Scientist: The target is an addiction module antitoxin from Bacteroidota, possibly a single domain of it: MMNEDDESQEFLYTIIPTSIYKKELKKYKKQPKKFDKIEKIVQILMEKGSEGIPFDRYPHLLTGNYKGCMECHIEPDLLLIWKQYEEEKLIILNRVGTHSELFN
The starting binder is a nanobody: QVQLQESGGGLVQPGGSLRLSCAASGSIVSNNYVGWYRQAPGKQREPVAISLTEDDLYYAEPVKGRFTISRDNAQNKVYLQMNSLKPEDTAVYYCWLDDGPLGSNSWGQGTQVTVSS

Backbone model:
Amino acid sequence: MMNEDDESQEFLYTIIPTSIYKKELKKYKKQPKKFDKIEKIVQILMEKGSEGIPFDRYPHLLTGNYKGCMECHIEPDLLLIWKQYEEEKLIILNRVGTHSELFN
Amino acid sequence: QVQLQESGGGLVQPGGSLRLSCAASGSIVSNNYVGWYRQAPGKQREPVAISLTEDDLYYAEPVKGRFTISRDNAQNKVYLQMNSLKPEDTAVYYCWLDDGPLGSNSWGQGTQVTVSS
Repeated sequence: MMNEDDESQEFLYTIIPTSIYKKELKKYKKQPKKFDKIEKIVQILMEKGSEGIPFDRYPHLLTGNYKGCMECHIEPDLLLIWKQYEEEKLIILNRVGTHSELFN
Repeated sequence: QVQLQESGGGLVQPGGSLRLSCAASGSIVSNNYVGWYRQAPGKQREPVAISLTEDDLYYAEPVKGRFTISRDNAQNKVYLQMNSLKPEDTAVYYCWLDDGPLGSNSWGQGTQVTVSS
């Protein structure tokens, strides 16, 4: 249950989506079931950061072109990629999409 | 490690303007994240403006339309143009740089901005 009067809703992390993330998210706005799943994970990131992501979403660090970023599975082939800055209390949402779209 | 030094803070009346500068001791490339944070007395440090690229910019809601972040990668400088200043903007302003692939983040020492009549 949300606390609608809580002025400290700026919990642990500021979420900043990249322009690429915003573009990719746009196609899921027409798919309410997937959009809701994405937004629930983003809400967890805002409130608790990476440590709040359930283990069954397989949160993990990436290598290669995404070194320093985290990834999790919204669905088996729907991924979210972000980077968490602990001192800054900042999370950058980098990408959202299928494995082939993000890693090709 | 990149070192950052802010300048341009000071005392200004409400409605006034200031331009903050941040000089970096190392190279800034186009894909570094750079930005400005601020910390008012008794409050947590908060992001004000962040440049993810030269064209992908974030502004905190209280400063949208009033503040403009820019960068000069050739000069290793980051700027914050602050217009229409309000007493609520009073804080220490910190320059921030994420070195990205090198995995190192840097903060400046801070510059005081005071908006008071």
Where do they meet?

Colleague: Mostly along the target's strands. With each chain numbered sequentially, the binder's Tyr33, Trp96 and Asp98 gather around target Tyr85, while its Tyr37, Trp96, Asn105 and Trp107 meet target Glu88. The binder's CDR2 loop reaches target Ile16, Thr18, Ser19, Leu90 and Ile92. All structures and binding changes here come from computation, with nothing measured in a lab. Each design makes swaps in the incumbent, the best binder so far.

Scientist: Suppose I claim that the Tyr58Leu design and the incumbent bind about equally. True or false?

Colleague: False; it is predicted to bind far worse. Tyr58, in CDR2, rests against target Ile16, and with leucine there is no reliable placement of the binder. Leucine is hydrophobic too, so greasiness alone seems insufficient. We keep the starting sequence.

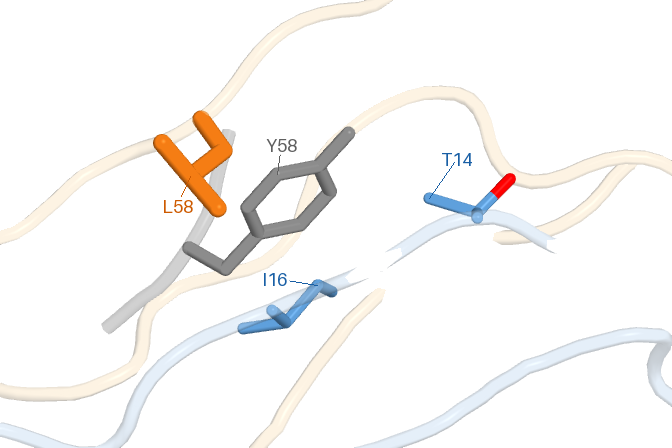
Tyr58Leu beside target Thr14 and Ile16, with the old side chain gray, the new one orange and target residues blue. Throughout, dashed lines are the polar contacts of just the one model drawn; a bond that most other predictions lack is treated as absent in the text.

Scientist: Is Tyr58Asp harmful or helpful?

Colleague: Harmful, the prediction says. Aspartate still touches target Ile16, but binder Ile50 loses its packing against target Leu90. A small charged group is probably a poor partner for isoleucine, though the contacts don't explain why it costs less than leucine. Tyr58 stays.

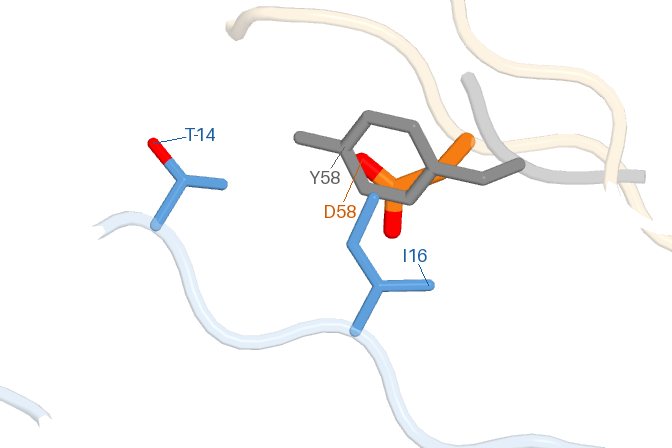
Tyr58Asp beside target Thr14 and Ile16.

Scientist: True or false: with Tyr33Gly, Asp98Thr and Gly100Glu together, the design binds less tightly than the incumbent.

Colleague: True, weaker binding is predicted. In CDR1, Tyr33 packs against target Tyr85 and Ile92 and hydrogen-bonds to Asn94; glycine holds none of these. In CDR3, Thr98 still leans on target Tyr85 but lacks the aspartate's hydrogen bond to it and salt bridge to Lys83, and Glu100 only grazes those two. Binder Leu52 also leaves target Thr18. We can't divide the blame, and none of the swaps is kept.

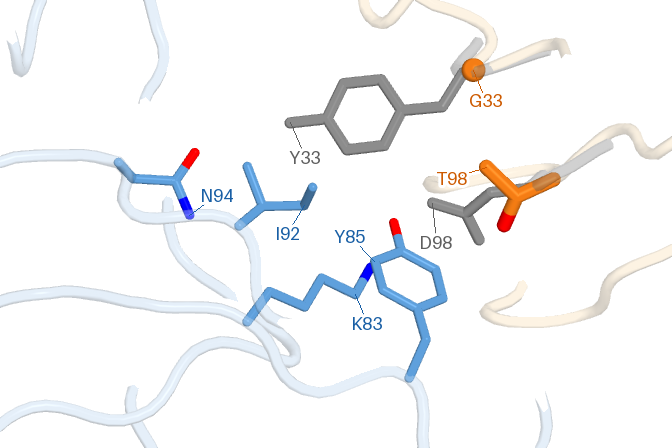
Asp98Thr and Tyr33Gly with target Lys83, Tyr85, Ile92 and Asn94.

Scientist: Would Tyr33Trp, Tyr58Leu and Asn105Gly strengthen the grip?

Colleague: No, the predicted grip is much weaker, and the binder finds no convincing position. The swaps disturb contacts around target Tyr85 and Ile16 and remove the side chain with which CDR3's Asn105 hydrogen-bonds to target Glu88. Tyr58Leu does comparable damage alone, so we learn little about the other two. The incumbent stands.

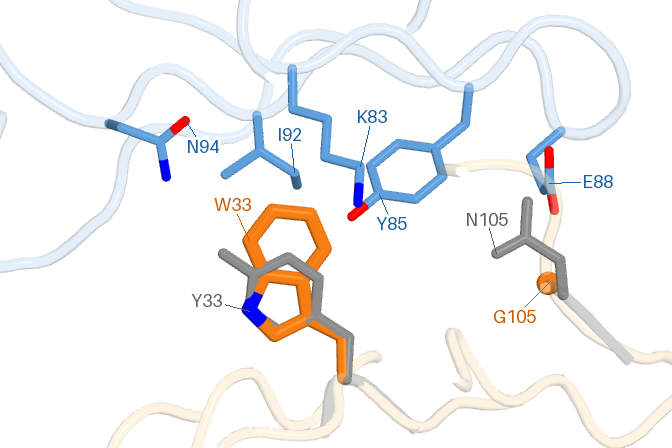
Tyr33Trp and Asn105Gly, overlaid on the earlier design's pose, with target Lys83, Tyr85, Glu88, Ile92 and Asn94.

Scientist: Good or bad for binding: Tyr58Phe?

Colleague: Neither, as computed. Phenylalanine keeps the packing on target Ile16 and also meets Thr14. That suggests the aromatic ring is the useful part and the hydroxyl is dispensable. With no clear gain, tyrosine remains.

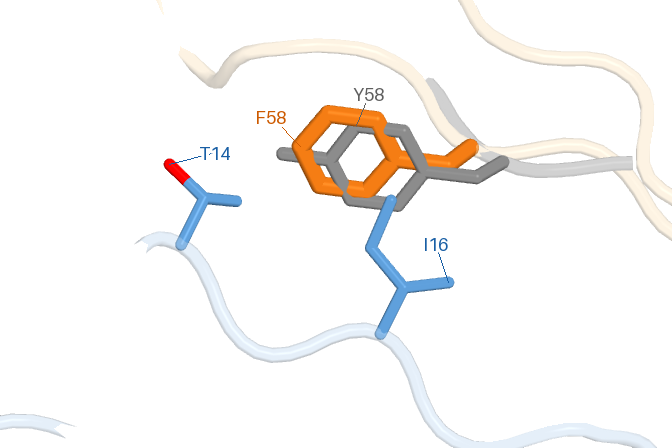
Tyr58Phe beside target Thr14 and Ile16.

Scientist: How does Asp56Tyr fare against the incumbent?

Colleague: Far worse, by prediction. Asp56, in CDR2, sits against target Ser19 and hydrogen-bonds to both its side chain and its backbone. With tyrosine, the modelled complex has no dependable arrangement. A bulky ring presumably can't reproduce the close fit of a short carboxylate, so Asp56 stays.

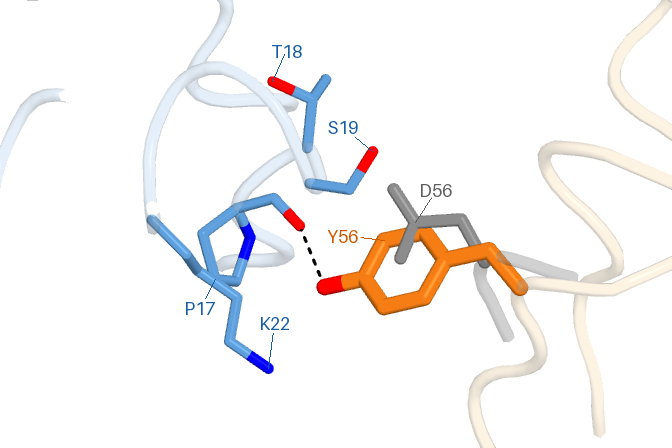
Asp56Tyr near target Pro17, Thr18, Ser19 and Lys22.

Scientist: Another claim: combining Tyr33Glu, Asp56Ser and Tyr58Phe leaves binding about equal. True or false?

Colleague: False; predicted binding is far worse, with no trustworthy pose, and the design is dropped. Tyr58Phe is neutral alone, so suspicion falls on the other two. One puts a charge where a ring covered target Tyr85 and Ile92, and the other removes the carboxylate at target Ser19. This design can't separate them.

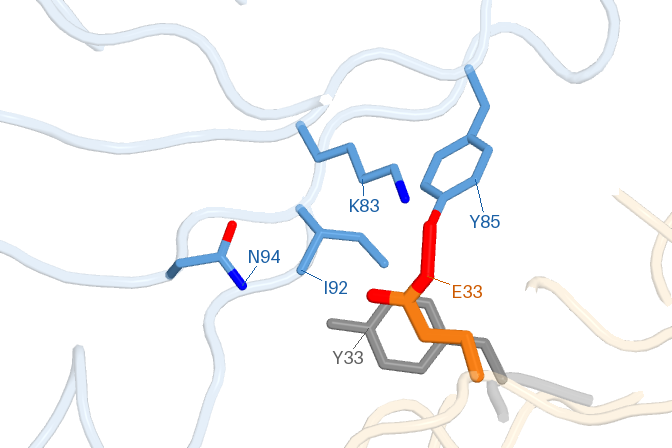
Tyr33Glu with target Lys83, Tyr85, Ile92 and Asn94.

Scientist: Does Tyr58Pro harm or help?

Colleague: It appears very harmful in the prediction, which no longer settles on a binding position. Proline has no aromatic face to lay on target Ile16, and it may also distort the binder's backbone. The starting sequence is still the incumbent.

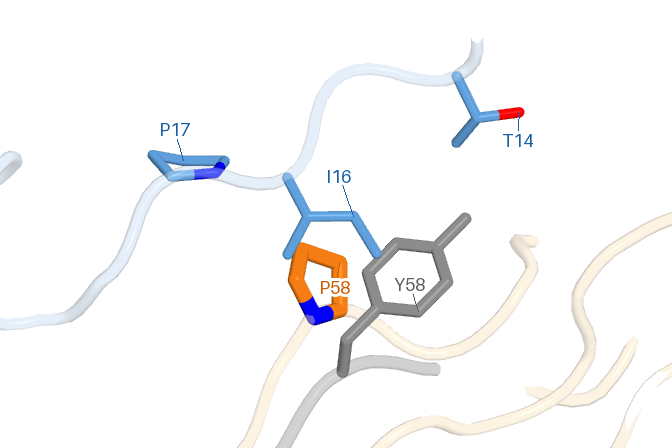
Tyr58Pro, overlaid on the earlier design's pose, near target Thr14, Ile16 and Pro17.

Scientist: True or false: the Asn105Ile design binds less tightly than the incumbent.

Colleague: False; it is predicted to bind more tightly. The asparagine's hydrogen bond to target Glu88 gives way to isoleucine packing against target Tyr85. Covering that ring is plausibly worth more, especially as binder Tyr37 and Trp96 still hydrogen-bond to Glu88. This design becomes the incumbent.

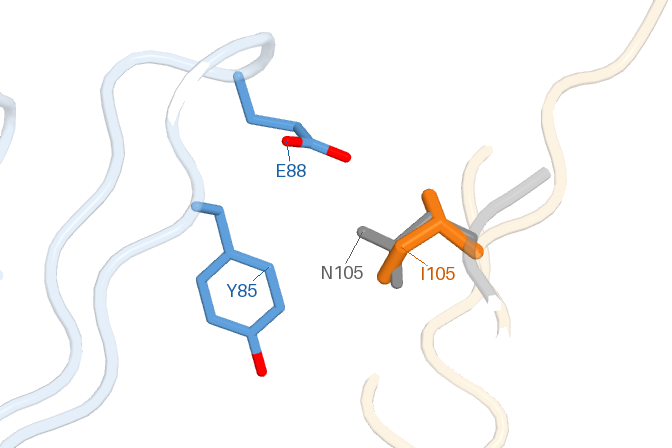
Asn105Ile beside target Tyr85 and Glu88.

Scientist: Would Tyr58Trp strengthen the hold on the target?

Colleague: Yes, the modelled hold is stronger. In the current incumbent, Tyr58 lies against both target Thr14 and Ile16, and tryptophan keeps those partners. Its broader ring may cover them more fully, although binder Ile50 loses contact with target Leu90. Trp58 is carried forward alongside Ile105.

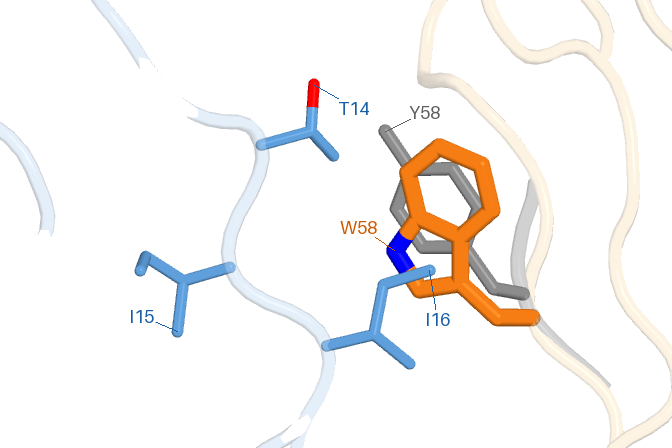
Tyr58Trp near target Thr14, Ile15 and Ile16.

Scientist: Is Trp96Tyr good or bad for binding?

Colleague: Very bad, as predicted. Trp96, in CDR3, packs against target Tyr85, Glu88 and Leu90 and hydrogen-bonds to Glu88. Tyrosine merely brushes Leu90. Being aromatic seems not to be enough here: the size of the double ring and the position of its NH probably both count. Trp96 stays.

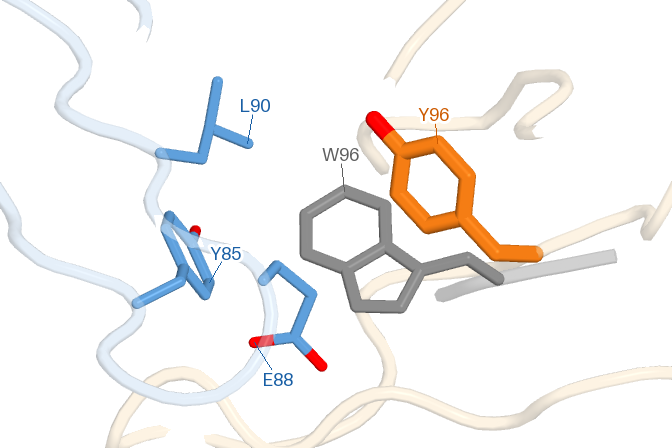
Trp96Tyr with target Tyr85, Glu88 and Leu90.

Scientist: Briefly, how does Asp56Ser alone compare with the incumbent?

Colleague: It fares worse in the prediction. Serine hardly reaches target Ser19, and both hydrogen bonds there disappear. Binder Tyr33 also loses its bond to target Asn94, while binder Ile50 regains target Leu90. Small and polar is apparently no substitute for the carboxylate, which we keep.

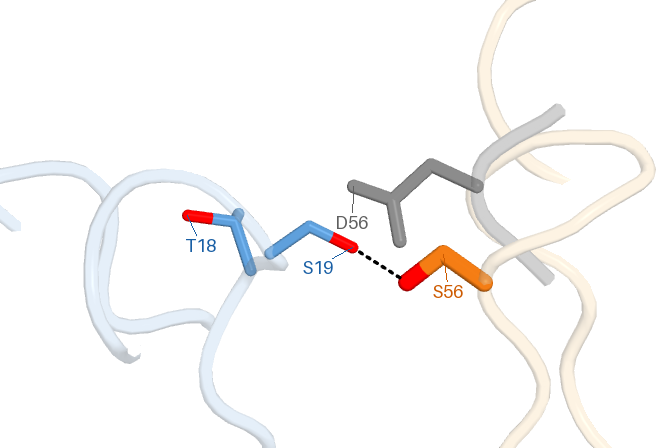
Asp56Ser beside target Thr18 and Ser19.

Scientist: I claim that Gly100Phe, Pro101Ala and Leu102Arg together bind about as well as the incumbent. True or false?

Colleague: False; better binding is predicted, and all three join the incumbent. None of the old CDR3 residues at these positions holds a steady contact. Phe100 only skims target Lys83 and Tyr85, while Ala101 and Arg102 make no lasting contact, so the interface doesn't explain the gain. A change in loop shape is possible, but no single swap can take the credit.

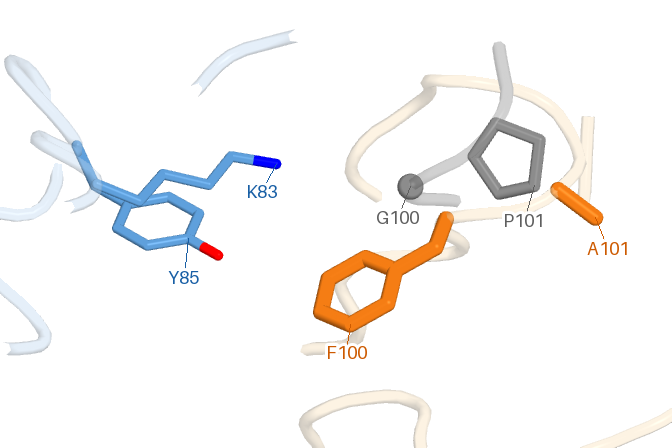
Gly100Phe and Pro101Ala near target Lys83 and Tyr85.

Scientist: Harmful or helpful: Asp56Phe?

Colleague: Very harmful, according to the prediction. Phenylalanine does pack against target Pro17, Thr18 and Ser19, and the binder's Ile50 and Leu52 pick up target Leu90 and Ile16 respectively. Yet the hydrogen bonds to Ser19 are gone, and the extra packing apparently can't replace them. That fits serine and tyrosine faring poorly too, and Asp56 remains.

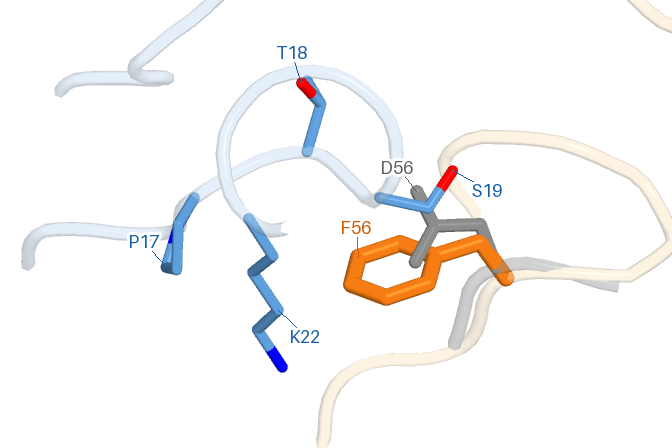
Asp56Phe near target Pro17, Thr18, Ser19 and Lys22.

Scientist: True or false: Leu52Asn makes the design bind less tightly.

Colleague: True, and the predicted loss is large. Leu52, in CDR2, nestles against target Thr18 and Ile92. Asparagine makes only glancing contact with those two and with Ile16 and Pro17. It is similar in size, so its polar amide is the likely mismatch with this mostly nonpolar patch. We keep leucine.

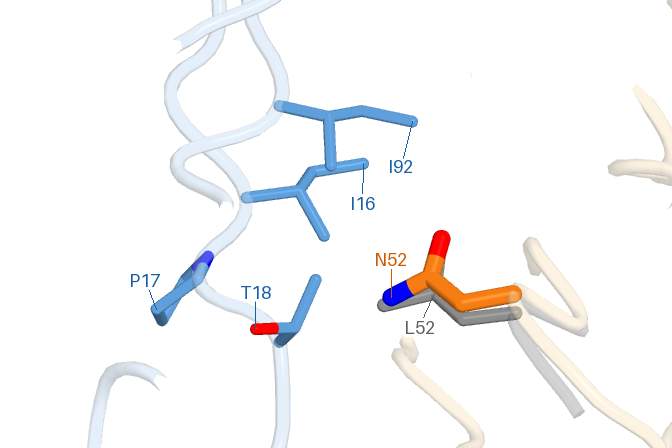
Leu52Asn with target Ile16, Pro17, Thr18 and Ile92.

Scientist: Would Tyr33Lys tighten the grip?

Colleague: No, predicted binding stays roughly where it was. Lysine packs against target Ile92, presumably through its hydrocarbon stem, but gives up Tyr85 and the hydrogen bond to Asn94. Binder Leu52 gains target Ile16, while binder Trp96 loses target Leu90. So neither the ring nor that hydrogen bond seems essential, though the incumbent keeps Tyr33.

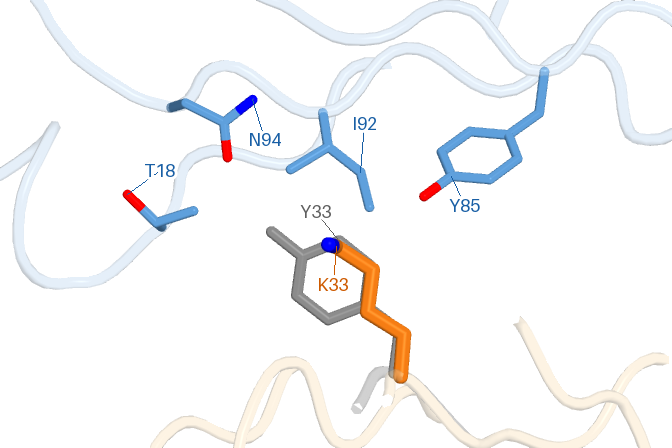
Tyr33Lys with target Thr18, Tyr85, Ile92 and Asn94.

Scientist: Good or bad: Tyr33Trp on its own?

Colleague: Bad, by a wide predicted margin. Tryptophan packs against target Tyr85 and Ile92, as tyrosine does, and adds Lys83, but makes no hydrogen bond to Asn94. Lysine lacks that bond too and is tolerated, so the rigid bulk of tryptophan is the likelier problem. Tyr33 stays.

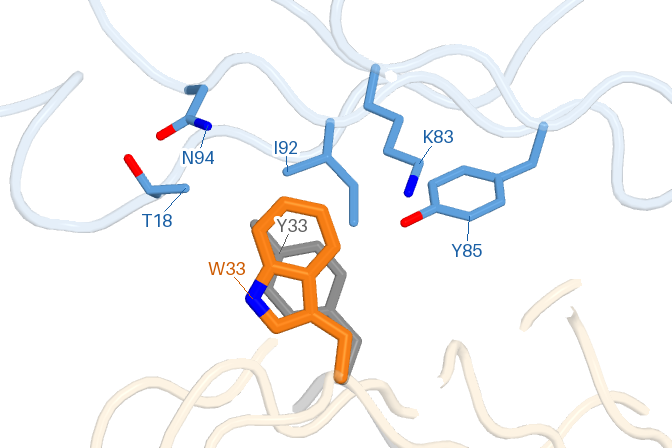
Tyr33Trp with target Thr18, Lys83, Tyr85, Ile92 and Asn94.

Scientist: How does the Thr53Ser design fare against the incumbent?

Colleague: About equally, as computed. Neither residue at this CDR2 position keeps a contact with the target, so removing a methyl group probably changes little. Threonine is retained.

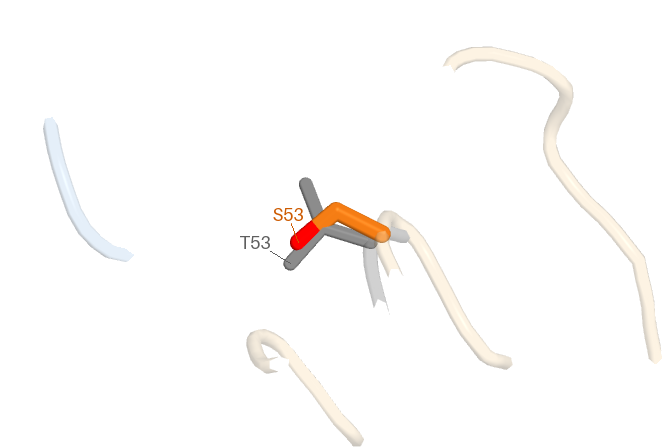
Thr53Ser, with no target residue close enough to be drawn.

Scientist: Take the claim that Ile50Gln, Asp98Gly and Ile105Gln together leave binding about equal. True or false?

Colleague: False; the design is predicted to bind far worse and has no credible placement. In the incumbent, CDR2's Ile50 packs against target Ile16, Ile105 against target Tyr85 and Glu88, and Asp98 bonds to target Lys83 and Tyr85. Two hydrophobic side chains turn polar and a salt bridge is removed all at once, so we can't say which matters most. None is kept.

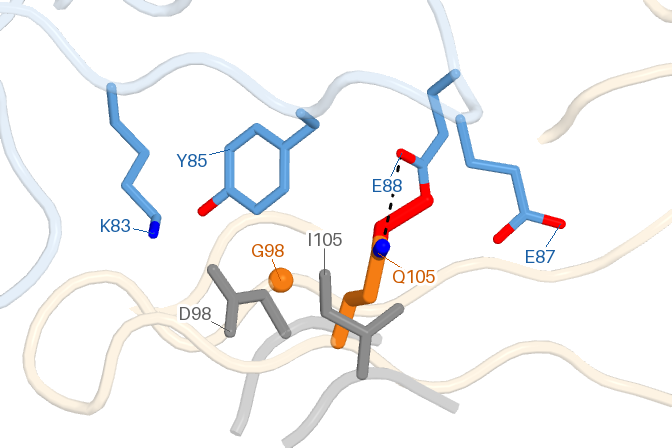
Ile105Gln and Asp98Gly with target Lys83, Tyr85, Glu87 and Glu88.

Scientist: Which design comes out best overall?

Colleague: The one carrying Tyr58Trp, Gly100Phe, Pro101Ala, Leu102Arg and Asn105Ile. It is predicted to bind far better than the start, with a confidently modelled interface. Its sequence is: QVQLQESGGGLVQPGGSLRLSCAASGSIVSNNYVGWYRQAPGKQREPVAISLTEDDLWYAEPVKGRFTISRDNAQNKVYLQMNSLKPEDTAVYYCWLDDFARGSISWGQGTQVTVSS

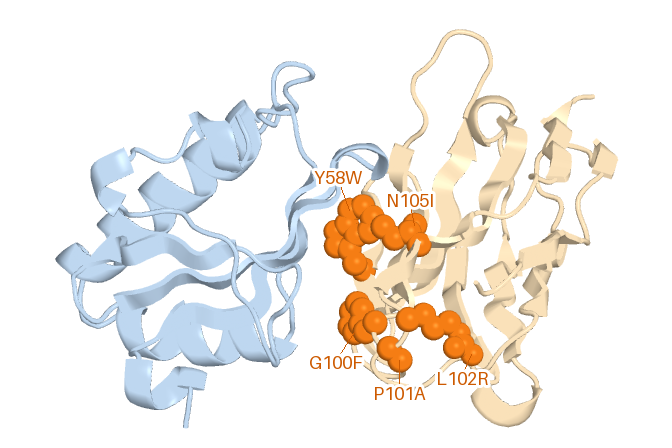
The whole final complex, with the target pale blue, the binder pale orange and side chains that differ from the start as orange spheres.

Scientist: So what does this target want from a binder?

Colleague: The predictions favor hydrophobic cover over its strands, held by a few well-placed polar groups. Target Thr14 and Ile16 suit an aromatic residue at binder position 58, with tryptophan the best of those tried. Target Thr18 and Ile92 suit leucine at 52, and target Ser19 suits aspartate at 56. Around target Tyr85 and Glu88, the preference is for tryptophan at 96 and isoleucine at 105, while position 33 accepts tyrosine or lysine against target Ile92.

The best design also keeps Asp98 paired with target Lys83, Ile50 on target Ile16, and the framework contacts of Tyr37 and Trp107 with target Glu88 and Pro47 with target Thr14, though none is tested alone. Phe100, Ala101 and Arg102 are favored only as a set.

The predictions argue against leucine, aspartate or proline at 58, serine or an aromatic ring at 56, asparagine at 52, tyrosine at 96 and tryptophan at 33. Touching more of the target is no guarantee of a better design: the side chain has to match the shape and chemistry of its own patch.